# Substitutions in a minibinder against a Pseudomonadota metal-binding protein

The target is a metal-binding protein from Pseudomonadota.

Target sequence: MKRRDFLITASSAAVLALPVRAAVAKMQVLKSPTCGCCSAWVAHIEDAGLVVETQDVSQEVLWAAKDKAGITPELSSCHTGFIDGYVIEGHVPAADIQRLLTERPDAIGLTVPGMPIGSPGMEMDNRRDAFDTLLVLRDGSIVVFSSHT

Starting binder sequence: QKINELSDEEFWDLFDEVLEELGFDKLFKKLEKKVKNPRKLKWAKRQKEEFYGEMMYFFAKLRKEGLTKEEFKEAFKEKFKENFENYGFEGFVQ

Predicted structure:
């Protein structure tokens, strides 16, 4: 029975505990060259551990990209991100992006319309405006994803 | 007369005053009149709001540096011109 003895020693179940390195999600961000608040938001996202690649584009190219992605002017902001097939429009907090990537709803993506004072990349003075992160559904309707005060 | 000594309300009132002196509303009304497509016009109006927000961001940071009102107005004119030239407004409205 020597063959079985060799199998027992060979089949110690070290499930290979090699670290499975999940691919780090990479966001592509379109912005104008001079958008300081866009760059401040990118820094916030990078601090949360996401990899970001920025591309400076003309405003006309940026609008065309938003339009193609299903972001209306009313839902738009100064920059547009793309990650894992989702659109990330504007000053979306990193925690909301991380939640989106965990839950993976059937949606276009997230938006924080405009540039709410106190949102990530728009921190200024003592003023902090309440804002919502909105989930944009494929039919263009919206649902509140997270409320920030 | 240092801008970092103004209250928040006084500072943002000054900000809006200088923006109006530069003809912000008149300039964007002129640009919007050139936009014939109603959908593009909605984008142009949104762009005006974004321009305003970018100016707010820049000067909220600069406010801390203790500029005089004269220095603030000069920096404002420079940044306004830079943003307008780099934003590409005229390329879209054609």
């Amino acid at each position: 029975m020597k063959r079985r003895d060799f199998l027992i020693t060979a089949s110690s179940a070290a499930v290979l505990a090699l670290p499975v390195r999940a691919a780090v999600a990479k966001m592509q961000v379109l912005k104008s060259p001079t958008c300081g608040c866009c760059s401040a938001w990118v820094a916030h996202i990078e601090d949360a551990g996401l990899v970001v690649e920025t591309q400076d584009v003309s405003q006309e190219v940026l609008w065309a990209a938003k339009d193609k992605a299903g972001i209306t002017p009313e839902l738009s902001s100064c920059h547009t991100g793309f990650i894992d097939g989702y659109v990330i429009e504007g000053h979306v907090p990193a925690a909301d992006i991380q939640r989106l990537l965990t839950e993976r709803p059937d949606a276009i993506g997230l938006t924080v319309p405009g540039m709410p004072i106190g949102s990530p990349g728009m921190e200024m003075d003592n003023r902090r405006d309440a804002f919502d992160t909105l989930l944009v559904l494929r039919d263009g309707s919206i649902v509140v994803f997270s409320s920030h005060t | 007369q240092k801008i970092n000594e103004l209250s928040d309300e006084e500072f943002w009132d000054l900000f809006d005053e200088v923006l109006e002196e530069l003809g912000f509303d008149k300039l964007f009304k002129k640009l919007e009149k050139k936009v014939k497509n109603p959908r593009k016009l909605k984008w142009a109006k949104r762009q005006k709001e974004e321009f305003y927000g970018e100016m707010m961001y820049f000067f909220a940071k600069l406010r801390k540096e203790g500029l005089t009102k004269e220095e603030f107005k000069e920096a404002f004119k420079e940044k306004f011109k830079e943003n307008f030239e780099n934003y590409g407004f005229e390329g879209f409205v054609q």

All structures here are modeled, and every effect on binding is a prediction drawn from them, not a measurement.

## Alanine 44 to glutamate, arginine 46 to phenylalanine, asparagine 83 to leucine

This variant ranks far lower than the starting binder, which remains the baseline. In binder helix 3, Arg46 hydrogen-bonds to target Ser76 and to the backbone of Pro73 and Ser76. Phenylalanine has no polar group to do this and only rests against target Ser76 and Ser77, a likely cause of the drop. Binder Glu44 makes no lasting contact, while Leu83 in helix 4 settles against target Thr34.

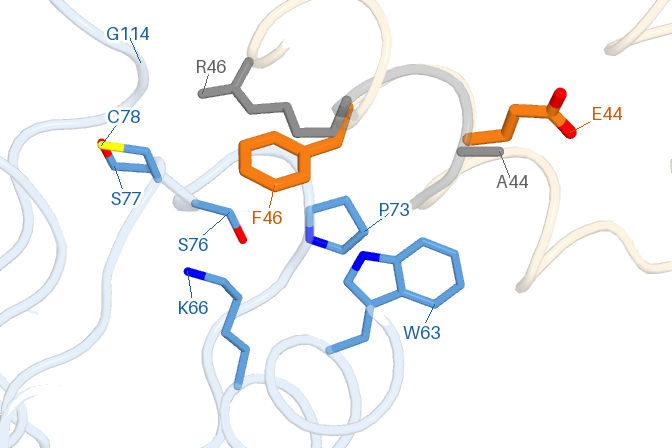
Arginine 46 to phenylalanine and alanine 44 to glutamate near target Pro73, Ser76 and Ser77, with old side chains gray, new ones orange and target residues blue. Dashes in these pictures mark polar contacts in a single prediction; the description keeps to bonds found in a majority of the models.

## Arginine 46 to histidine, alanine 60 to glutamine, tyrosine 87 to glutamine

Predicted binding is reduced. Binder His46, shorter than arginine, touches target Pro73 but forms none of the old hydrogen bonds. Binder Gln60 keeps alanine's contact with target Met124, although Trp12 loses its own. In helix 4, binder Gln87 replaces packing on target Gln59 with hydrogen bonds to Gln59 and Thr34, which apparently do not offset the losses.

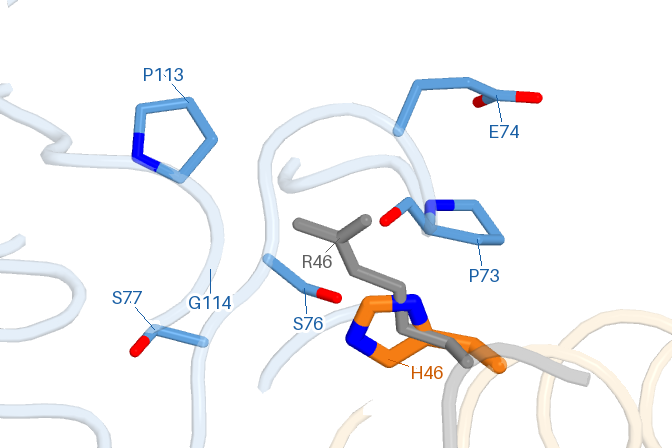
Arginine 46 to histidine beside target Pro73, Ser76 and Ser77.

## Arginine 46 to aspartate, arginine 63 to isoleucine, asparagine 86 to valine

Predicted affinity falls sharply. Binder Asp46 still hydrogen-bonds to target Ser76, but a carboxylate cannot donate to backbone carbonyls as arginine can. Further along helix 3, uncharged Ile63 gives up the salt bridge to target Asp125. Either loss could contribute. Binder Val86 lies against target Thr34 as asparagine does.

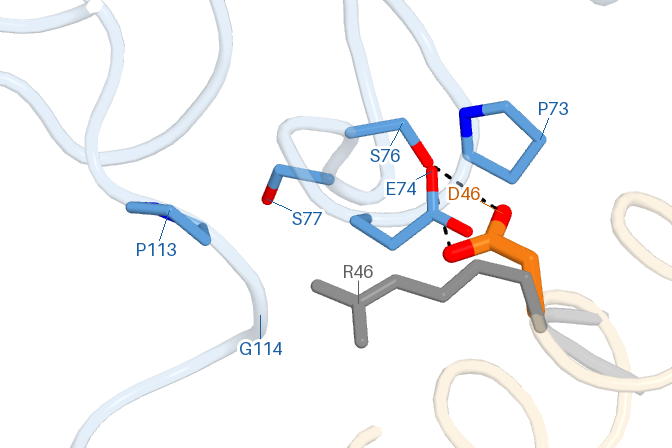
Arginine 46 to aspartate near target Pro73, Glu74 and Ser76.

## Aspartate 8 to glutamate, phenylalanine 24 to tyrosine, valine 35 to isoleucine

Predicted binding is essentially unchanged, and the baseline stays. Binder Glu8 in helix 1 reaches far enough to touch target Asp125, but still sets one negative charge beside another. Binder positions 24, in helix 2, and 35, in a loop, make no sustained target contact before or after.

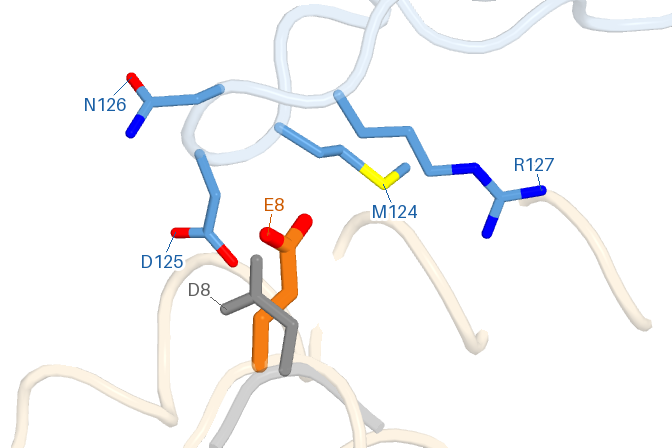
Aspartate 8 to glutamate near target Met124 and Asp125.

## Arginine 46 to glutamine, glutamine 47 to glycine, glutamate 50 to glutamine

This variant ranks higher and becomes the baseline, carrying all three substitutions forward. Binder Gln46 exchanges arginine's hydrogen bonds for new ones to target Trp63 and the Ser77 backbone, and packs against Ser76. Binder Gln50 keeps glutamate's contacts with target Cys78 and Met115, leaves Ser77, and hydrogen-bonds to Gln59. Binder Gly47 gives up its contact with that same Gln59, while Phe89 gains one with target Trp63.

Neutral amides both donate and accept hydrogen bonds, which may suit this mix of backbone and polar side chains. Glycine may make room for them, but the three effects cannot be separated.

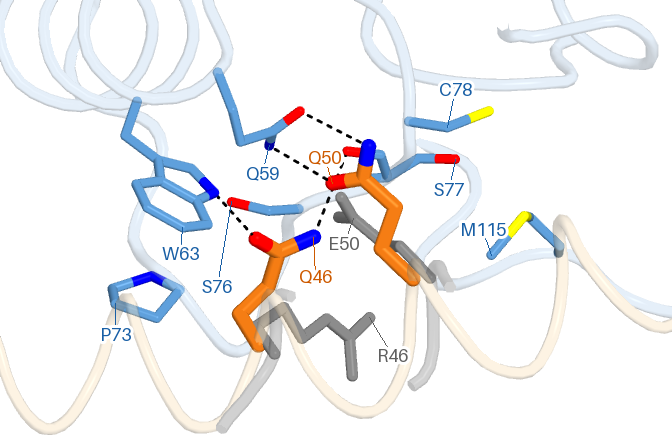
Arginine 46 to glutamine and glutamate 50 to glutamine among target Gln59, Trp63, Ser77 and Met115.

## Tryptophan 43 to glutamine, methionine 56 to tyrosine, arginine 63 to lysine

The variant is predicted to bind much worse. Binder Trp43 in helix 3 spreads its ring across target Trp63, Lys66, Asp67, Thr72, Pro73 and Ser76. Glutamine retains only Trp63 and a hydrogen bond to Asp67, so lost packing is a plausible cause. Binder Lys63, though positive, also fails to hold the salt bridge to target Asp125. Binder Tyr56 preserves methionine's contacts with target Ile117 and Met124.

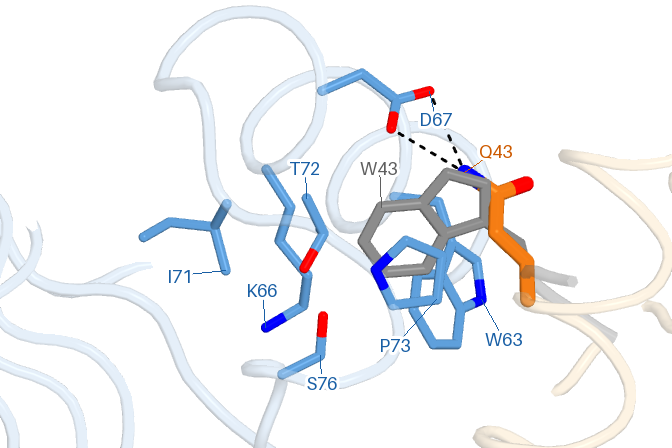
Tryptophan 43 to glutamine near target Trp63, Lys66, Asp67 and Pro73.

## Glutamate 54 to aspartate, lysine 61 to leucine, asparagine 83 to arginine

Predicted binding is greatly reduced. Binder Glu54 in helix 3 packs against target Cys35, whereas aspartate, one methylene shorter, only grazes it. Since the charge is the same, reach may be what matters here. Binder Leu61 loses a marginal contact with target Glu123. Binder Arg83 gains packing and a backbone hydrogen bond at target Thr34 without rescuing the variant.

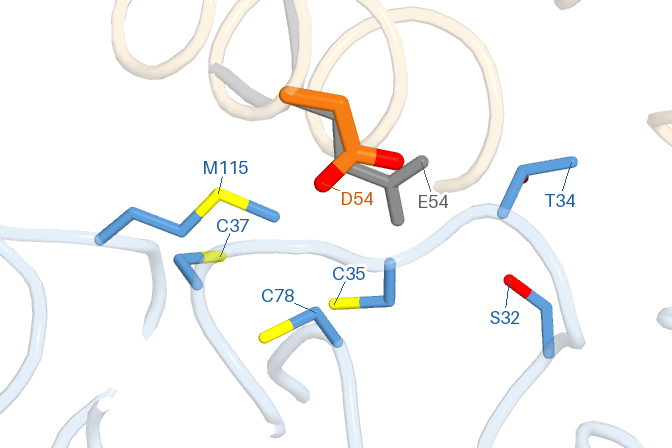
Glutamate 54 to aspartate beside target Cys35, Cys37 and Met115.

## Glutamine 46 to glutamate, glutamine 50 to asparagine, asparagine 83 to glycine

These substitutions are predicted to weaken binding. Binder Glu46 has glutamine's shape without its hydrogen-bond donor. It loses the bonds to target Trp63 and Ser77 and just leans on Pro73. The shorter binder Asn50 picks up the target Ser77 backbone and keeps Met115, but loses Gln59 and Cys78. Binder Gly83 removes only a faint contact with target Thr34.

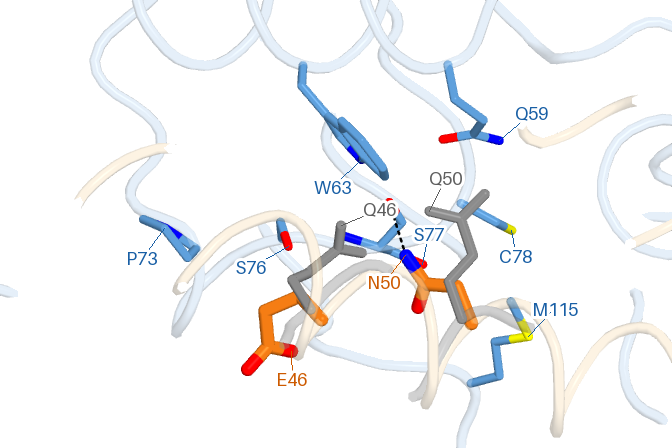
Glutamine 50 to asparagine and glutamine 46 to glutamate near target Gln59, Trp63, Ser77 and Cys78.

## Alanine 44 to valine, phenylalanine 80 to leucine, phenylalanine 84 to tryptophan

Predicted affinity rises, and all three substitutions enter the baseline. Neither binder position 44 in helix 3 nor positions 80 and 84 in helix 4 hold a target contact, before or after. Elsewhere, binder Trp12 gains a hydrogen bond to target Asp125. Altered packing within the binder might reposition its helices, but the contacts do not establish the cause.

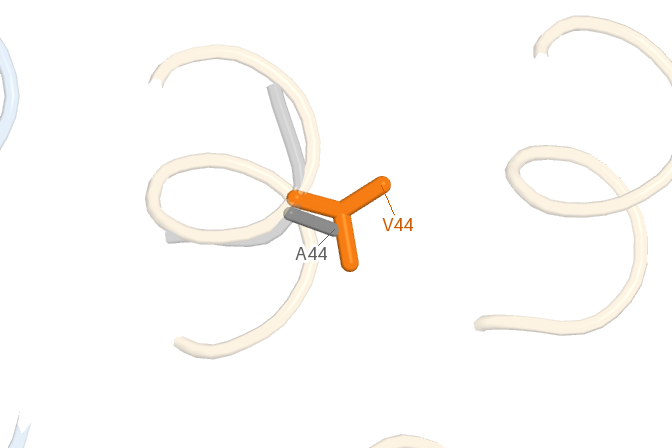
Alanine 44 to valine, with no target residue close enough to be drawn.

## Glycine 53 to aspartate, glutamate 82 to threonine, phenylalanine 92 to tyrosine

The variant ranks about level with the baseline and is not kept. Binder Tyr92 in helix 5 lies against target Glu60 and Trp63 just as phenylalanine does. Binder Asp53 makes firmer contact with target Met115 than glycine, while Thr82 loses a slight touch on Thr34. Binder Trp12 loses target Met124 and Asp125, so gains and losses may cancel.

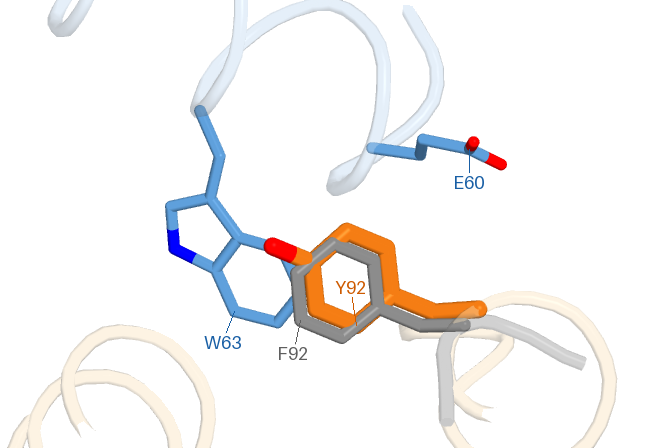
Phenylalanine 92 to tyrosine beside target Glu60 and Trp63.

## Glutamine 46 to histidine, glycine 47 to tyrosine, glycine 53 to alanine

Predicted binding is reduced. Binder His46 hydrogen-bonds to target Ser76 but gives up the bonds to Trp63 and the Ser77 backbone. Where the glycines scarcely meet the target, binder Tyr47 now contacts Gln59 and Ala53 contacts Met115. The added bulk may disturb the seating of helix 3, since binder Trp43 loses target Asp67 and Met56 loses Ile117.

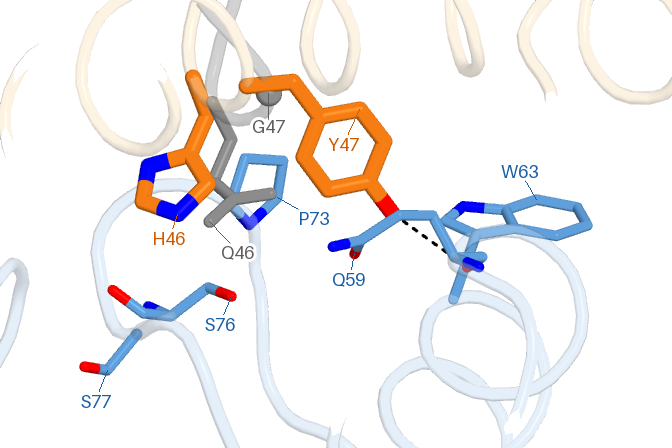
Glutamine 46 to histidine and glycine 47 to tyrosine near target Gln59, Trp63 and Ser76.

## Glutamate 54 to glycine, tyrosine 87 to phenylalanine, phenylalanine 89 to lysine

This combination ranks lower. Binder Gly54 has no side chain to reach target Cys35, and Lys89 in helix 5 abandons the aromatic packing on target Trp63. Binder Phe87 keeps target Gln59 and adds Trp63. A salt bridge forms between binder Lys40 and target Glu60, but the one between binder Lys42 and target Glu74 breaks. The lost packing probably outweighs the gains.

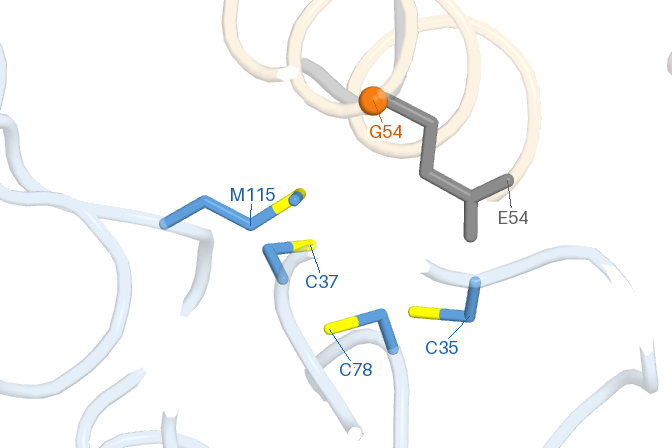
Glutamate 54 to glycine near target Cys35 and Met115.

## Glutamate 54 to valine, glutamate 82 to glutamine, phenylalanine 89 to leucine

Predicted affinity falls steeply. Binder Val54 only brushes target Cys35, again suggesting that this position needs length. Binder Leu89 still packs on target Trp63, and Gln82 stays at the fringe of Thr34. The unchanged binder Gln46 also loses its hydrogen bonds to target Trp63 and Ser77, so the damage may extend along helix 3.

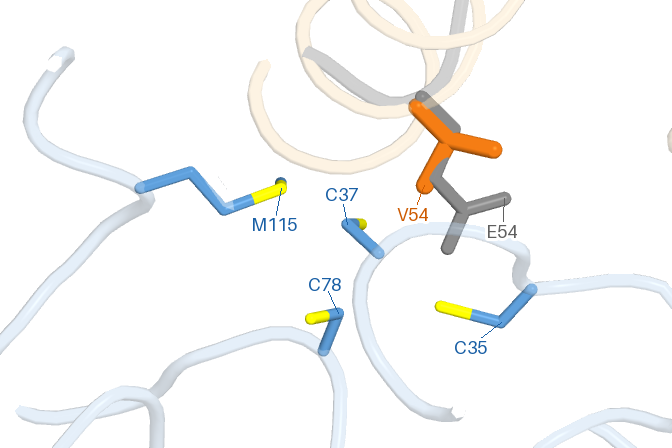
Glutamate 54 to valine beside target Cys35, Cys37 and Met115.

## Aspartate 8 to methionine, tryptophan 43 to tyrosine, glutamate 49 to arginine

The substitutions are predicted to weaken binding greatly. Binder Tyr43 keeps target Trp63 and Pro73 and hydrogen-bonds to Asp67, but its smaller ring misses Lys66, Thr72 and Ser76. Aromatic character alone seems insufficient. Binder Met8 removes the like charge beside target Asp125, though Trp12 loses its hydrogen bond there. Binder position 49 in helix 3 stays marginal to the interface.

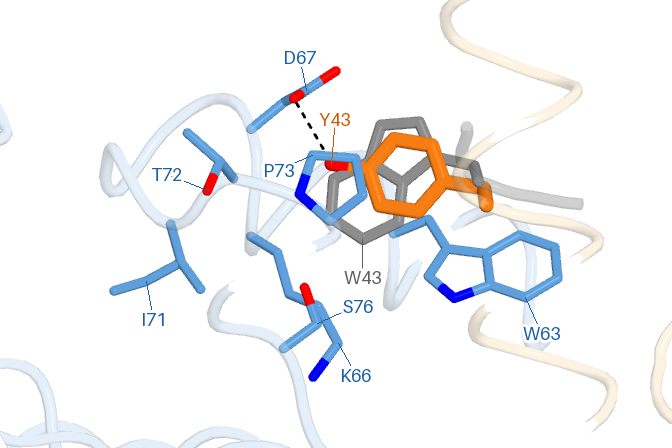
Tryptophan 43 to tyrosine among target Trp63, Lys66, Asp67, Thr72 and Pro73.

## Glycine 47 to serine, glutamate 49 to lysine, arginine 63 to lysine

This variant is predicted to bind worse. Binder Ser47 hydrogen-bonds to target Trp63, perhaps competing with Gln46, which loses that bond and shifts from the target Ser77 backbone to that of Ser76. Binder Lys63 again misses target Asp125, suggesting that arginine's reach and broad charged group matter. Binder Lys49, like glutamate, only skims target Met115.

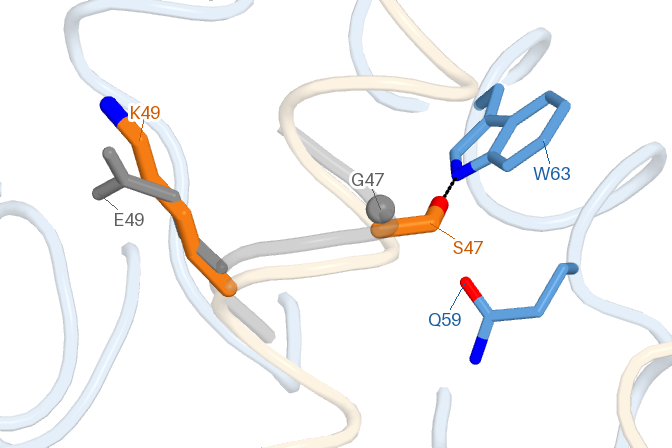
Glycine 47 to serine and glutamate 49 to lysine, with target Gln59 and Trp63.

## Lysine 42 to histidine, tryptophan 43 to tyrosine, phenylalanine 92 to tyrosine

The variant ranks far lower. Binder Tyr43 now holds only target Trp63, leaving most of tryptophan's footprint uncovered. Its neighbor His42, shorter than lysine and largely neutral, keeps target Pro73 but loses the salt bridge to Glu74. Binder Tyr92 loses target Glu60, but this substitution appeared earlier without a net penalty, making positions 42 and 43 the likelier causes.

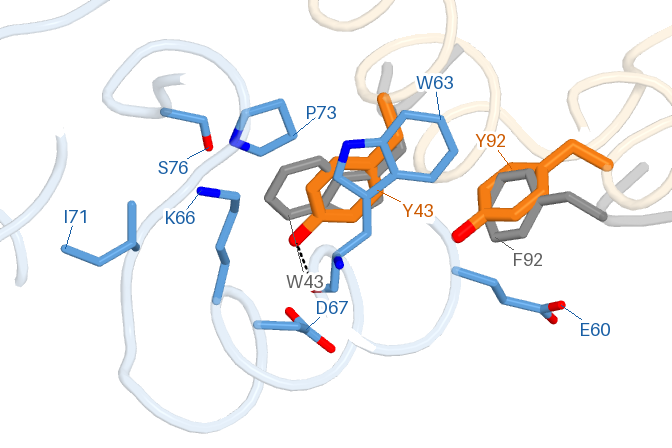
Tryptophan 43 to tyrosine and phenylalanine 92 to tyrosine near target Glu60, Trp63 and Pro73.

## Lysine 42 to threonine, glutamine 46 to glutamate, tyrosine 57 to phenylalanine

Predicted binding is reduced, and each substitution gives something up. Binder Thr42 cannot form the salt bridge to target Glu74, and Glu46 again loses the hydrogen bonds to target Trp63 and Ser77. In helix 3, binder Phe57 still covers target Gly36, Cys37 and Ala40, but without the hydroxyl it no longer reaches Met122 and Met124.

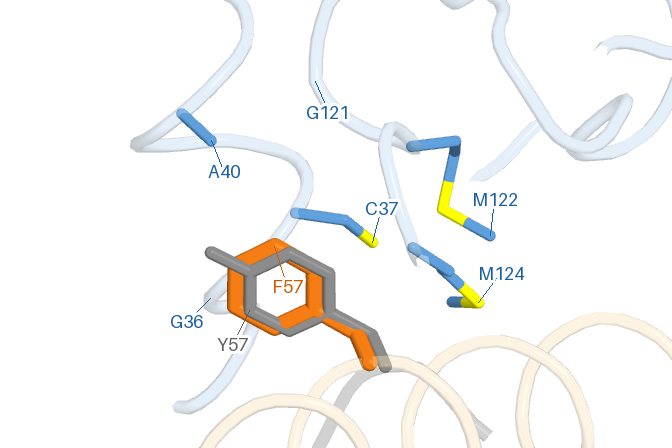
Tyrosine 57 to phenylalanine among target Gly36, Cys37, Ala40, Met122 and Met124.

## Aspartate 8 to alanine, glutamate 49 to alanine, tyrosine 87 to lysine

Predicted affinity falls. Binder Ala8 removes both the like charge and the contact at target Asp125, and Trp12 loses its hydrogen bond to that residue. Binder Ala49 stays peripheral. Binder Lys87 keeps tyrosine's packing on target Gln59 and adds hydrogen bonds to Ser32 and Gln59. With gains as well as losses, the contacts do not clearly explain the decline.

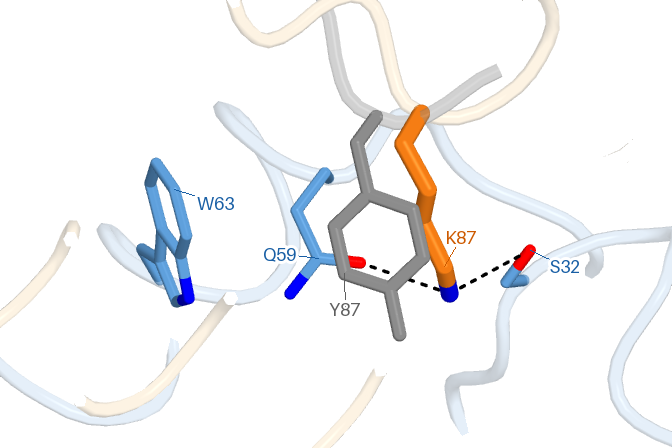
Tyrosine 87 to lysine near target Ser32, Gln59 and Trp63.

## The final design and what the target favors

The highest-ranking design combines Gln46, Gly47 and Gln50 with Val44, Leu80 and Trp84. It is predicted to bind better than the starting binder, with a confidently modeled interface.

Final binder sequence: QKINELSDEEFWDLFDEVLEELGFDKLFKKLEKKVKNPRKLKWVKQGKEQFYGEMMYFFAKLRKEGLTKEEFKEAFKEKLKENWENYGFEGFVQ

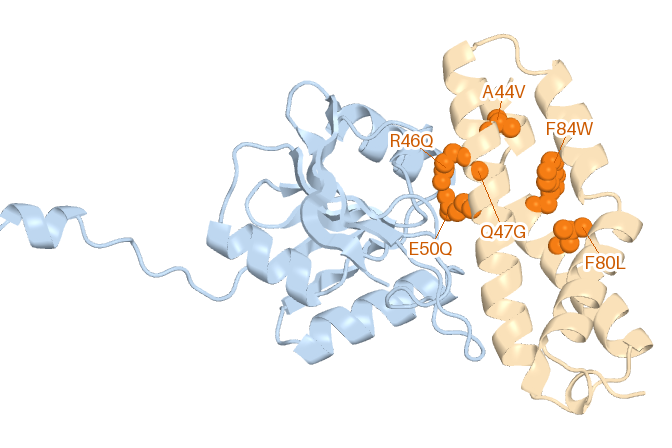
The final complex, with the target pale blue, the binder pale orange and side chains that differ from the start as orange spheres.

Because substitutions come in groups, preferences at single positions are inferences. The predictions favor an interface carried by binder helix 3, with a broad tryptophan at 43 spanning target Trp63 to Ser76. They favor glutamines at 46 and 50 for hydrogen bonds to target Trp63, Ser77 and Gln59, with glycine at 47. Position 54 appears to need a side chain as long as glutamate to reach target Cys35, and Tyr57 covers the surface from target Gly36 to Met124.

Around this center, the predictions favor binder Lys42 and Arg63 opposite target Glu74 and Asp125, and nonpolar side chains at 89 and 92 against target Trp63. They disfavor smaller residues at 43 or 54, rings or acids at 46, and lysine in place of Arg63. Extra hydrogen bonds from helix 4 do not make up for losses elsewhere in any variant tried.